The binder covered a largely helical face of a cobalamin B12-binding domain protein from Myxococcota. Nonpolar and aromatic side chains ran along one helix of this face, with charged residues toward its end and loops and a second helix alongside. All structures and affinity changes described here were computational estimates, and none was tested by experiment.

Target sequence: MFTVPRSPLSSPPLGTIILGVAASDSHVVGNYLLAHYLREHGLEVVNLGVCTPLAEFMRAYEQHPDALAIAIGSLNGHAVEDLRQLALLKRRHRVTCPVFVGGNLSVGSQKRDDVASTLTRLGVTKVLASPEQLLAELRLLSGWRARARPLSAAEGAHP

Starting binder, a 64-residue minibinder: MIEQLIKESEDLDFDNPKDIKKLAKLYKKYPKLFEKLIKKLAKSKNPDDQILLAMFKFIKGEVQ

Folding the sequences together gives this model.
Amino acid sequence: MFTVPRSPLSSPPLGTIILGVAASDSHVVGNYLLAHYLREHGLEVVNLGVCTPLAEFMRAYEQHPDALAIAIGSLNGHAVEDLRQLALLKRRHRVTCPVFVGGNLSVGSQKRDDVASTLTRLGVTKVLASPEQLLAELRLLSGWRARARPLSAAEGAHP
Amino acid sequence: MIEQLIKESEDLDFDNPKDIKKLAKLYKKYPKLFEKLIKKLAKSKNPDDQILLAMFKFIKGEVQ
């Protein structure tokens, strides 16, 4: 009964996003509110909730390999620690979709740009500043995914 | 408006009593938005929306 419903008389959904909040982080209101927002804009959201270890994001990707992206919230300043193994796990689980990170990435004297550079080296595709930016990226990926469907199943050809 | 609510609530922890008070202040700041969301969430069949609804109802009780 609780499949994610969509009206058969509306546009098909833009695609699937895997959403969650990093392992040491329990910011639950923002997580559910963002999931609601994305669903209202035509996304199928696999919401893993809060305190989500990287391994759980990887298992969700294995169940949804057509996901447009994985989006990870980090609101407590521990994003680098929570995501330290991201590059390894992306390789191990053959993740080919973008991994986005957003939220409050600064703690004390740490600058947001320094954290963003470190996260990129850890395997984050892009650090996002707002829910509007996330939605824009997902719409772009949805359009590229639709244009790429006639090509070979070789997923490494182009995003 | 929902985008601004997301930004203002994103660093608030439902398990932290001080952040519950901040969430109650957000309810007071955007009361029409919260009531609109509560009504929409109440009609949703999505289980995540029912959890969010429960959290919003809890926050509303903290205001009163």

The binder's first helix lay against target Leu33, Leu34, Tyr37 and Pro131, while its fourth covered target Val28, Val29 and Tyr32. Each round made swaps in the best binder so far, called the parent, and was compared with it.

Round 1 put arginine in place of Leu23 and alanine in place of Leu37. Leu23, in the second helix, had rested on target Val29, while Leu37, in the third, had only grazed target Leu33 and His36. The pair was expected to reduce affinity sharply, and the starting design remained the parent. The variant could not be placed reliably on the target. A charge beside valine or a cavity among the binder's helices might have been responsible.

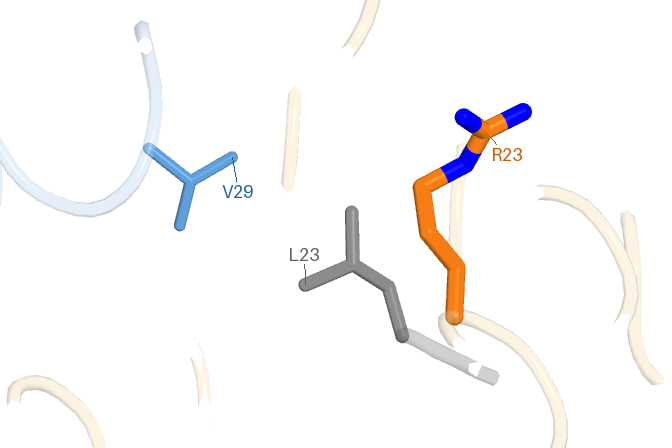
Arginine in place of Leu23 near target Val29, with the old side chain gray, the new one orange and target residues blue. Dashes in these pictures mark polar contacts in a single prediction; the discussion ignores those that don't recur across predictions.

Round 2 tried glutamate in place of Asp13, a loop residue that brushed target Ser26 and His27, and methionine in place of Asp49, which hydrogen-bonded from the fourth helix to target His36. Predicted affinity fell, and both swaps were dropped. Glu13 gained a hydrogen bond to target Ser26, and Met49 lay against target Tyr32 and His36. The bond to His36 was gone, however, and binder Phe14 left target Val28 and Val29. Those losses may have outweighed the gains.

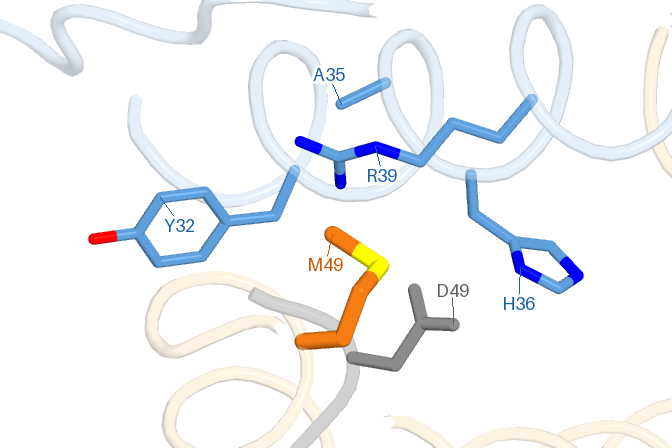
Methionine in place of Asp49, with target Tyr32, Ala35, His36 and Arg39.

In round 3, leucine went in place of Glu3 and arginine in place of Lys40. Glu3, in the first helix, had hydrogen-bonded to target Tyr37 and touched Pro131 and the like-charged Glu132. Lys40, in the third, had leaned on target His36 and formed a salt bridge with target Glu40. These swaps were expected to reduce affinity and were not kept. Leu3 retained the packing but could not hydrogen-bond, and Arg40 held the salt bridge but left His36. Relieving the charge repulsion apparently did not make up for this.

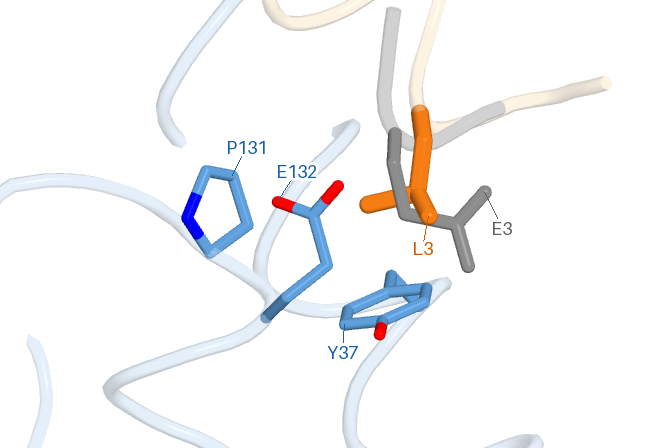
Leucine in place of Glu3, beside target Tyr37, Pro131 and Glu132.

Round 4 introduced tryptophan in place of Glu10 and glutamate in place of Asp13. From the first helix, Glu10 had touched only target Leu75; Asp13 had skimmed target Ser26 and His27. The model pointed to enhanced affinity, and this variant became the parent. Trp10 reached target Val21, Gly30, Leu34, Gly73, Gly103 and Asn104, whereas Glu13 merely sat near the like-charged target Asp25. Glycines leave room for a broad ring to lie against the backbone, so tryptophan was the likelier contributor, although it was not tried alone.

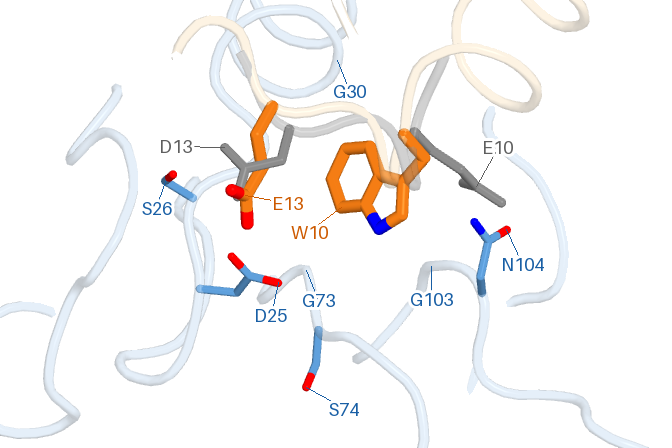
Tryptophan in place of Glu10 and glutamate in place of Asp13, with target Asp25, Ser26, Gly30, Gly73, Gly103 and Asn104.

Round 5 placed glutamine at Glu3, the hydrogen-bond partner of target Tyr37, and lysine at Leu23, which covered target Val29. A large reduction in affinity was expected, so the parent stood. Gln3 kept the neighbors of glutamate without its hydrogen bond, and Lys23 hardly reached Val29. Together with round 1, this suggested that a positive charge suited this nonpolar spot poorly.

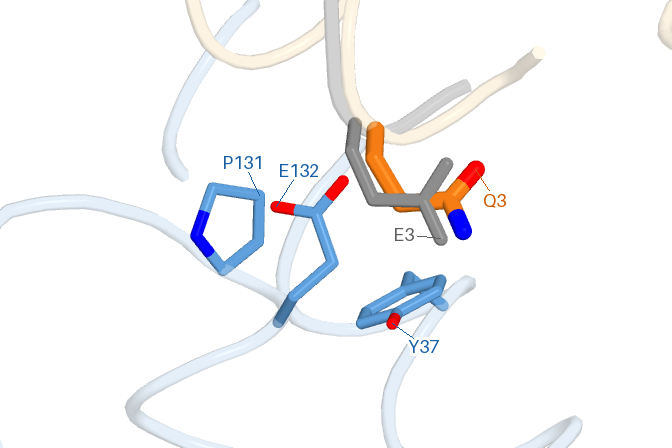
Glutamine in place of Glu3, near target Tyr37, Pro131 and Glu132.

Round 6 combined alanine in place of Glu13, which lay near target Asp25, with phenylalanine in place of Leu52, which sat in the fourth helix against target Tyr32 and Leu33. Computed affinity dropped steeply, and neither swap was retained. No dependable bound arrangement emerged. Crowding by the larger ring in the middle of the interface was plausible, but there were no contacts to confirm it.

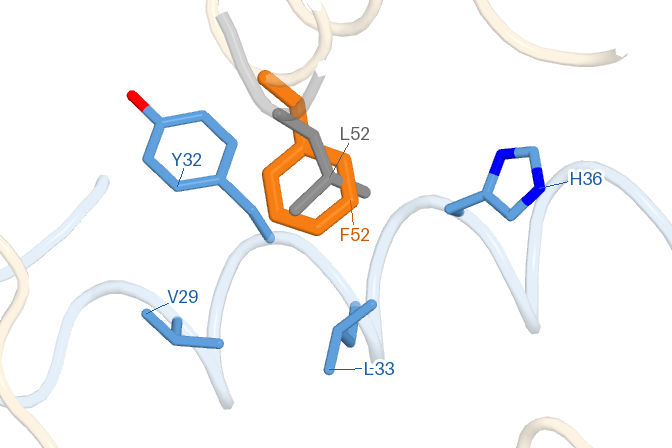
Phenylalanine in place of Leu52, among target Val29, Tyr32, Leu33 and His36.

For round 7, the swaps were isoleucine in place of Glu3 and asparagine in place of Lys7. Besides the Glu3 bond to target Tyr37, this stretch of helix had supplied a salt bridge from Lys7 to target Glu132 and packing on Ser130 and Pro131. The variant was expected to reduce affinity greatly and was set aside. Ile3 still touched Tyr37 and Glu132, but the shorter, neutral Asn7 made no lasting contact. Losing two neighboring polar links probably loosened the first helix.

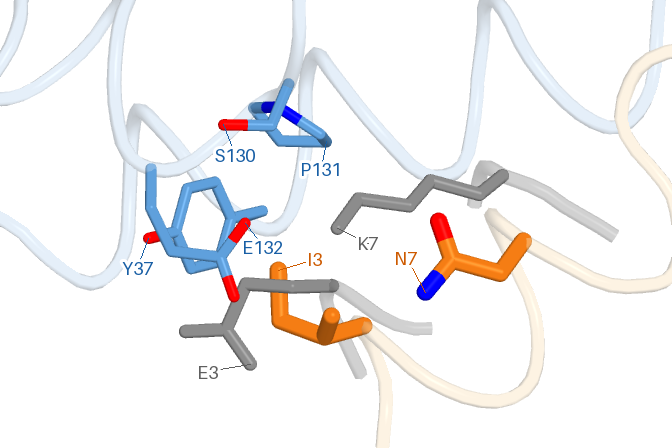
Isoleucine in place of Glu3 and asparagine in place of Lys7, with target Tyr37, Ser130, Pro131 and Glu132.

Round 8 brought threonine in place of both Ser9 and Pro31. Ser9, in the first helix, had lightly touched target Val29, Gly30 and Leu33; Pro31, in the third, had no steady contact. Enhanced affinity was expected, and both swaps passed into the new parent. Thr9 settled on target Val29, and binder Trp10 picked up target Leu75 while letting go of Gly73. Thr31 stayed off the target. The added methyl group at position 9 may have helped, but an effect of Thr31 on the fold could not be excluded.

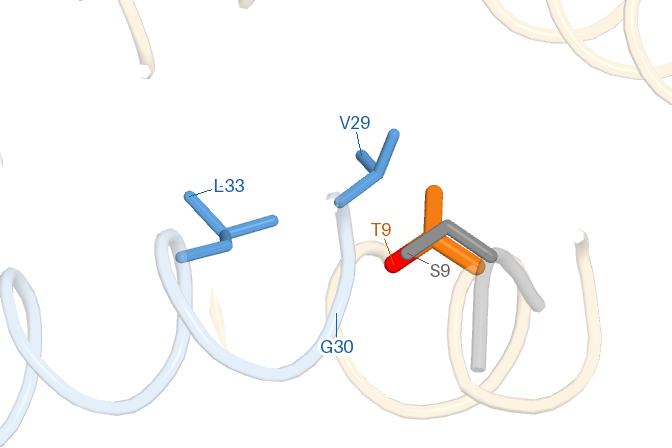
Threonine in place of Ser9, near target Val29, Gly30 and Leu33.

Round 9 tested phenylalanine in place of Leu41, a third-helix contact of target His36, and tyrosine in place of Asn46, a loop contact of target Arg39. The prediction was for reduced affinity, leaving the parent unchanged. Both rings kept the old partners. Despite some gains elsewhere, binder Asp48 lost its packing on Arg39, and binder Ile2 and Phe14 lost contacts too, suggesting that the extra bulk shifted the fit.

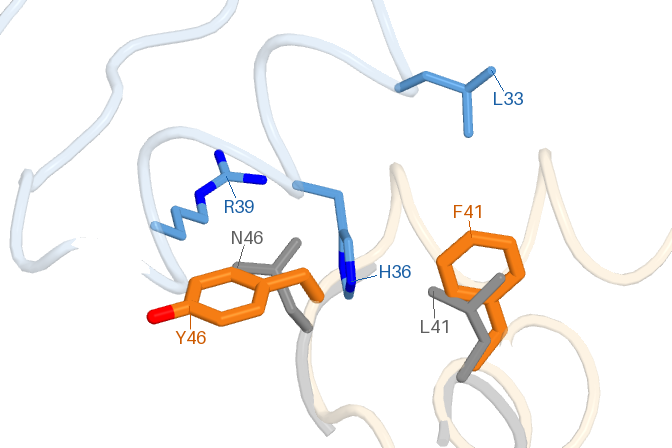
Phenylalanine in place of Leu41 and tyrosine in place of Asn46, with target Leu33, His36 and Arg39.

Round 10 paired tyrosine in place of Asn46, beside target Arg39, with asparagine in place of Asp15, a loop residue without a stable target contact. This combination was also expected to reduce affinity and was discarded. Asn15 remained clear of the target and Tyr46 touched Arg39. Binder Asp49 gained a salt bridge to that arginine, but Asp48 again lost its packing there. The repeated pattern cast suspicion on the tyrosine.

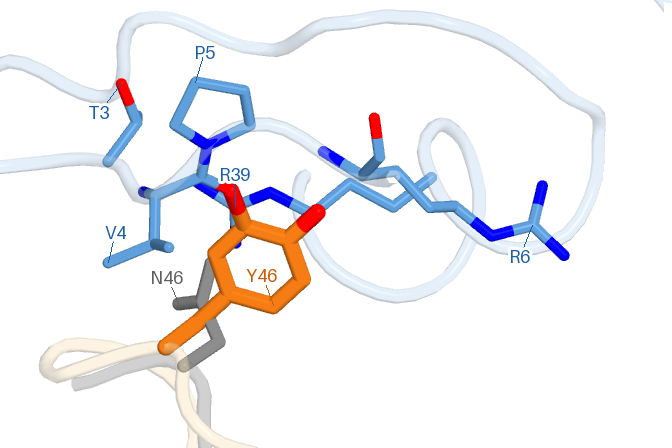
Tyrosine in place of Asn46, with target Arg39 and the stretch from Thr3 to Arg6.

Round 11 used serine in place of Thr9, which rested on target Val29, and glutamine in place of Asn46, next to target Arg39. Expected affinity was essentially unchanged, and the parent was retained. Ser9 returned to glancing contacts, while Gln46 stayed against Arg39. Unless the swaps offset each other, position 46 tolerated a longer amide and the threonine methyl mattered less than round 8 had suggested.

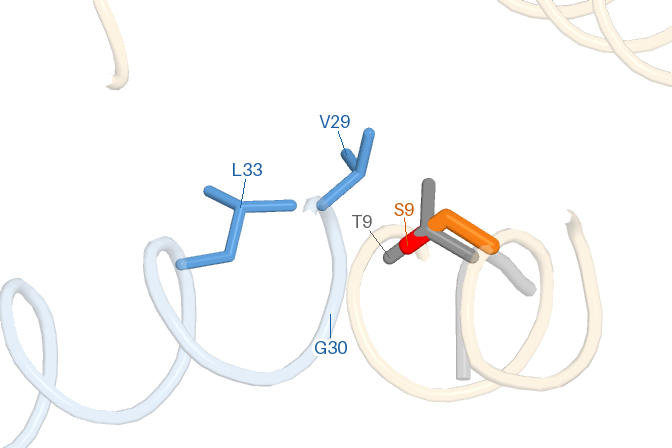
Serine in place of Thr9, beside target Val29, Gly30 and Leu33.

In round 12, valine went in place of Leu5, a first-helix contact of target Leu33, and isoleucine in place of Leu37, which grazed target Leu33 and His36. Reduced affinity was expected, so neither went forward. Val5 still reached Leu33 and Ile37 skimmed only His36, while binder Lys40 slipped off that histidine. The contacts explained little, though side chains branched next to the backbone generally favor helices less than leucine does.

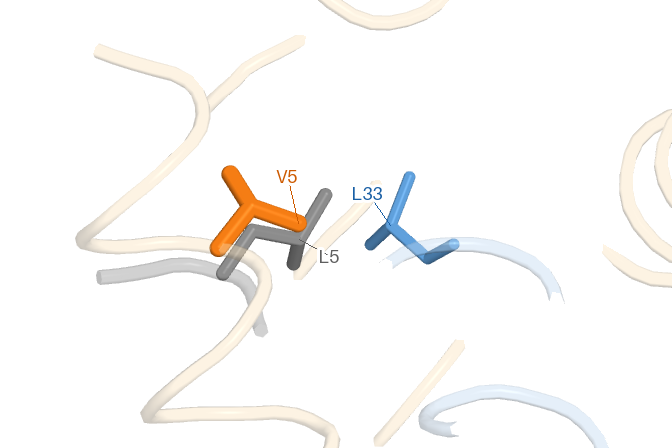
Valine in place of Leu5, next to target Leu33.

Round 13 tried phenylalanine in place of Leu12, a loop residue just within reach of target His27, and valine in place of Ile51, on target Tyr32. The modeled affinity declined, and the parent stayed. Phe12 made only faint contacts with target His27, Val28 and Val29, and neighboring Phe14 lost Val28. Val51 still met Tyr32. The new ring may have disturbed the loop, or the smaller valine may have covered the tyrosine less well.

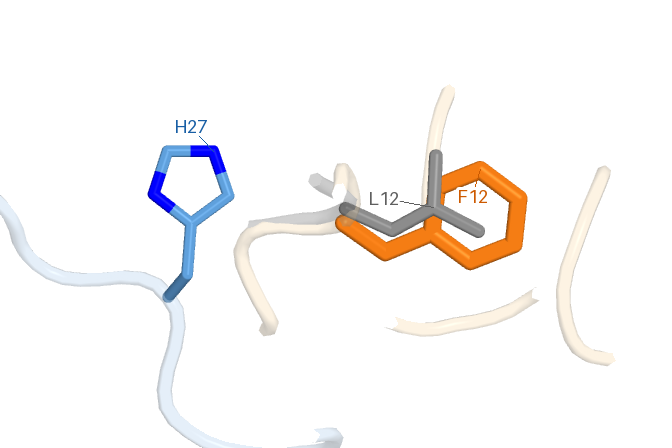
Phenylalanine in place of Leu12, near target His27.

Round 14 set arginine in place of Lys40, the partner of target His36 and Glu40, and glutamate in place of Phe56, a fourth-helix residue barely in contact with target Val29 and Leu33. The pair was expected to reduce affinity severely and was rejected. Arg40 again kept only the salt bridge, and Glu56 had no persistent contact. The drop exceeded that of round 3, which also carried Arg40, hinting that Phe56 supported the binder's nonpolar core.

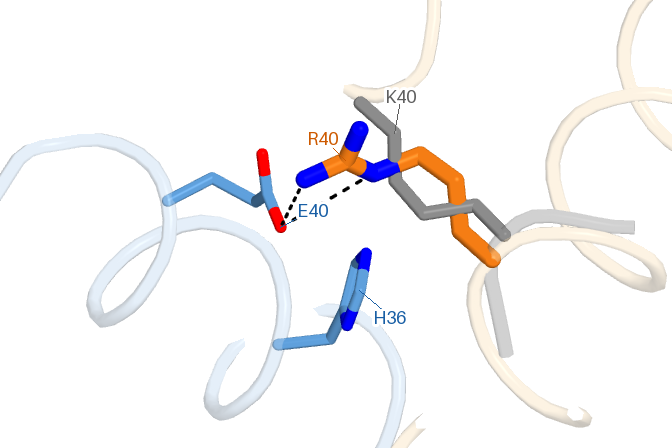
Arginine in place of Lys40, with target His36 and Glu40.

Round 15 put valine in place of both Asp48 and Leu52 in the fourth helix. Asp48 had formed a salt bridge with target Arg39, hydrogen-bonded to Asn47 and touched Tyr32; Leu52 had covered target Tyr32 and Leu33. Predicted affinity fell heavily, and the swaps were abandoned. The variant's position on the target was uncertain. Valine could supply neither the polar links of aspartate nor the reach of leucine, and either loss might have sufficed.

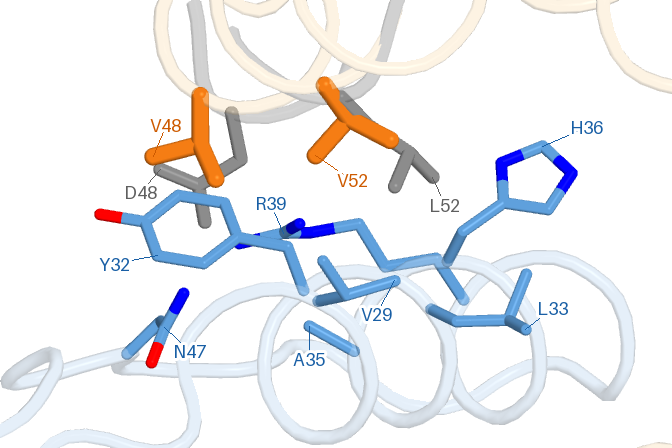
Valine in place of Asp48 and Leu52, overlaid on the parent's pose with target Tyr32, Leu33, Arg39 and Asn47.

Round 16 placed tyrosine at both Trp10 and Met55. Trp10 had lain against target Gly30, Leu34, Leu75 and Gly103, and Met55, in the fourth helix, against target Val28, Val29 and Tyr32. The swaps were expected to reduce affinity and were not adopted. Tyr10 kept the tryptophan's partners and added target Gly73. Tyr55 lost Tyr32, however, and binder Phe14 left both valines, so a stiff ring may have fitted this patch less well than flexible methionine.

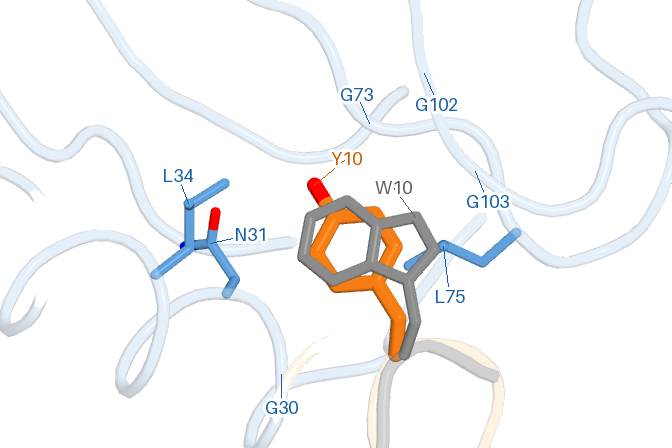
Tyrosine in place of Trp10, with target Gly30, Leu34, Gly73, Leu75 and Gly103.

The best design was the parent from round 8, carrying Thr9, Trp10, Glu13 and Thr31. It had a confidently modeled interface and was expected to bind more tightly than the start.

Final sequence: MIEQLIKETWDLEFDNPKDIKKLAKLYKKYTKLFEKLIKKLAKSKNPDDQILLAMFKFIKGEVQ

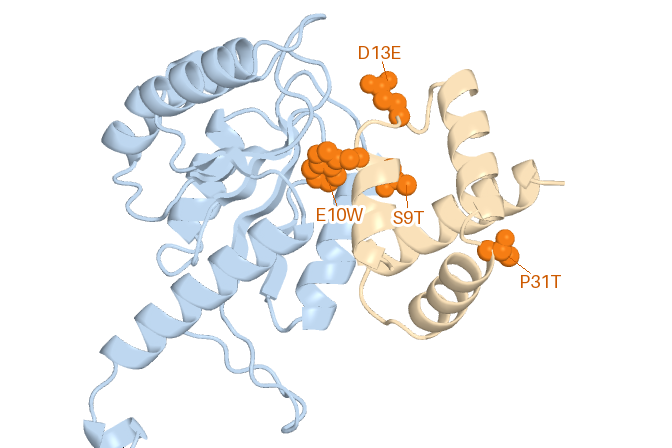
The final complex, with the target pale blue, the binder pale orange and side chains that differ from the start as orange spheres.

Because swaps came in pairs, preferences at single positions remained inferences. The predictions favored a large aromatic side chain at binder position 10, against the glycine-lined surface by target Leu34 and Leu75. They favored nonpolar cover for target Val28, Val29, Tyr32 and Leu33, supplied by binder Leu5, Phe14, Leu23, Ile51, Leu52 and Met55, with Ile2 and Ile6 extending it to target Tyr37. Around that center, the favored polar links joined binder Glu3 to target Tyr37, Lys7 to Glu132, Lys40 to Glu40, Asp48 to Arg39 and Asn47, and Asp49 to His36. The models argued against trading those links for nonpolar packing, placing charge at binder positions 23 or 56, resizing Leu52, or adding rings at 12, 41, 46 or 55.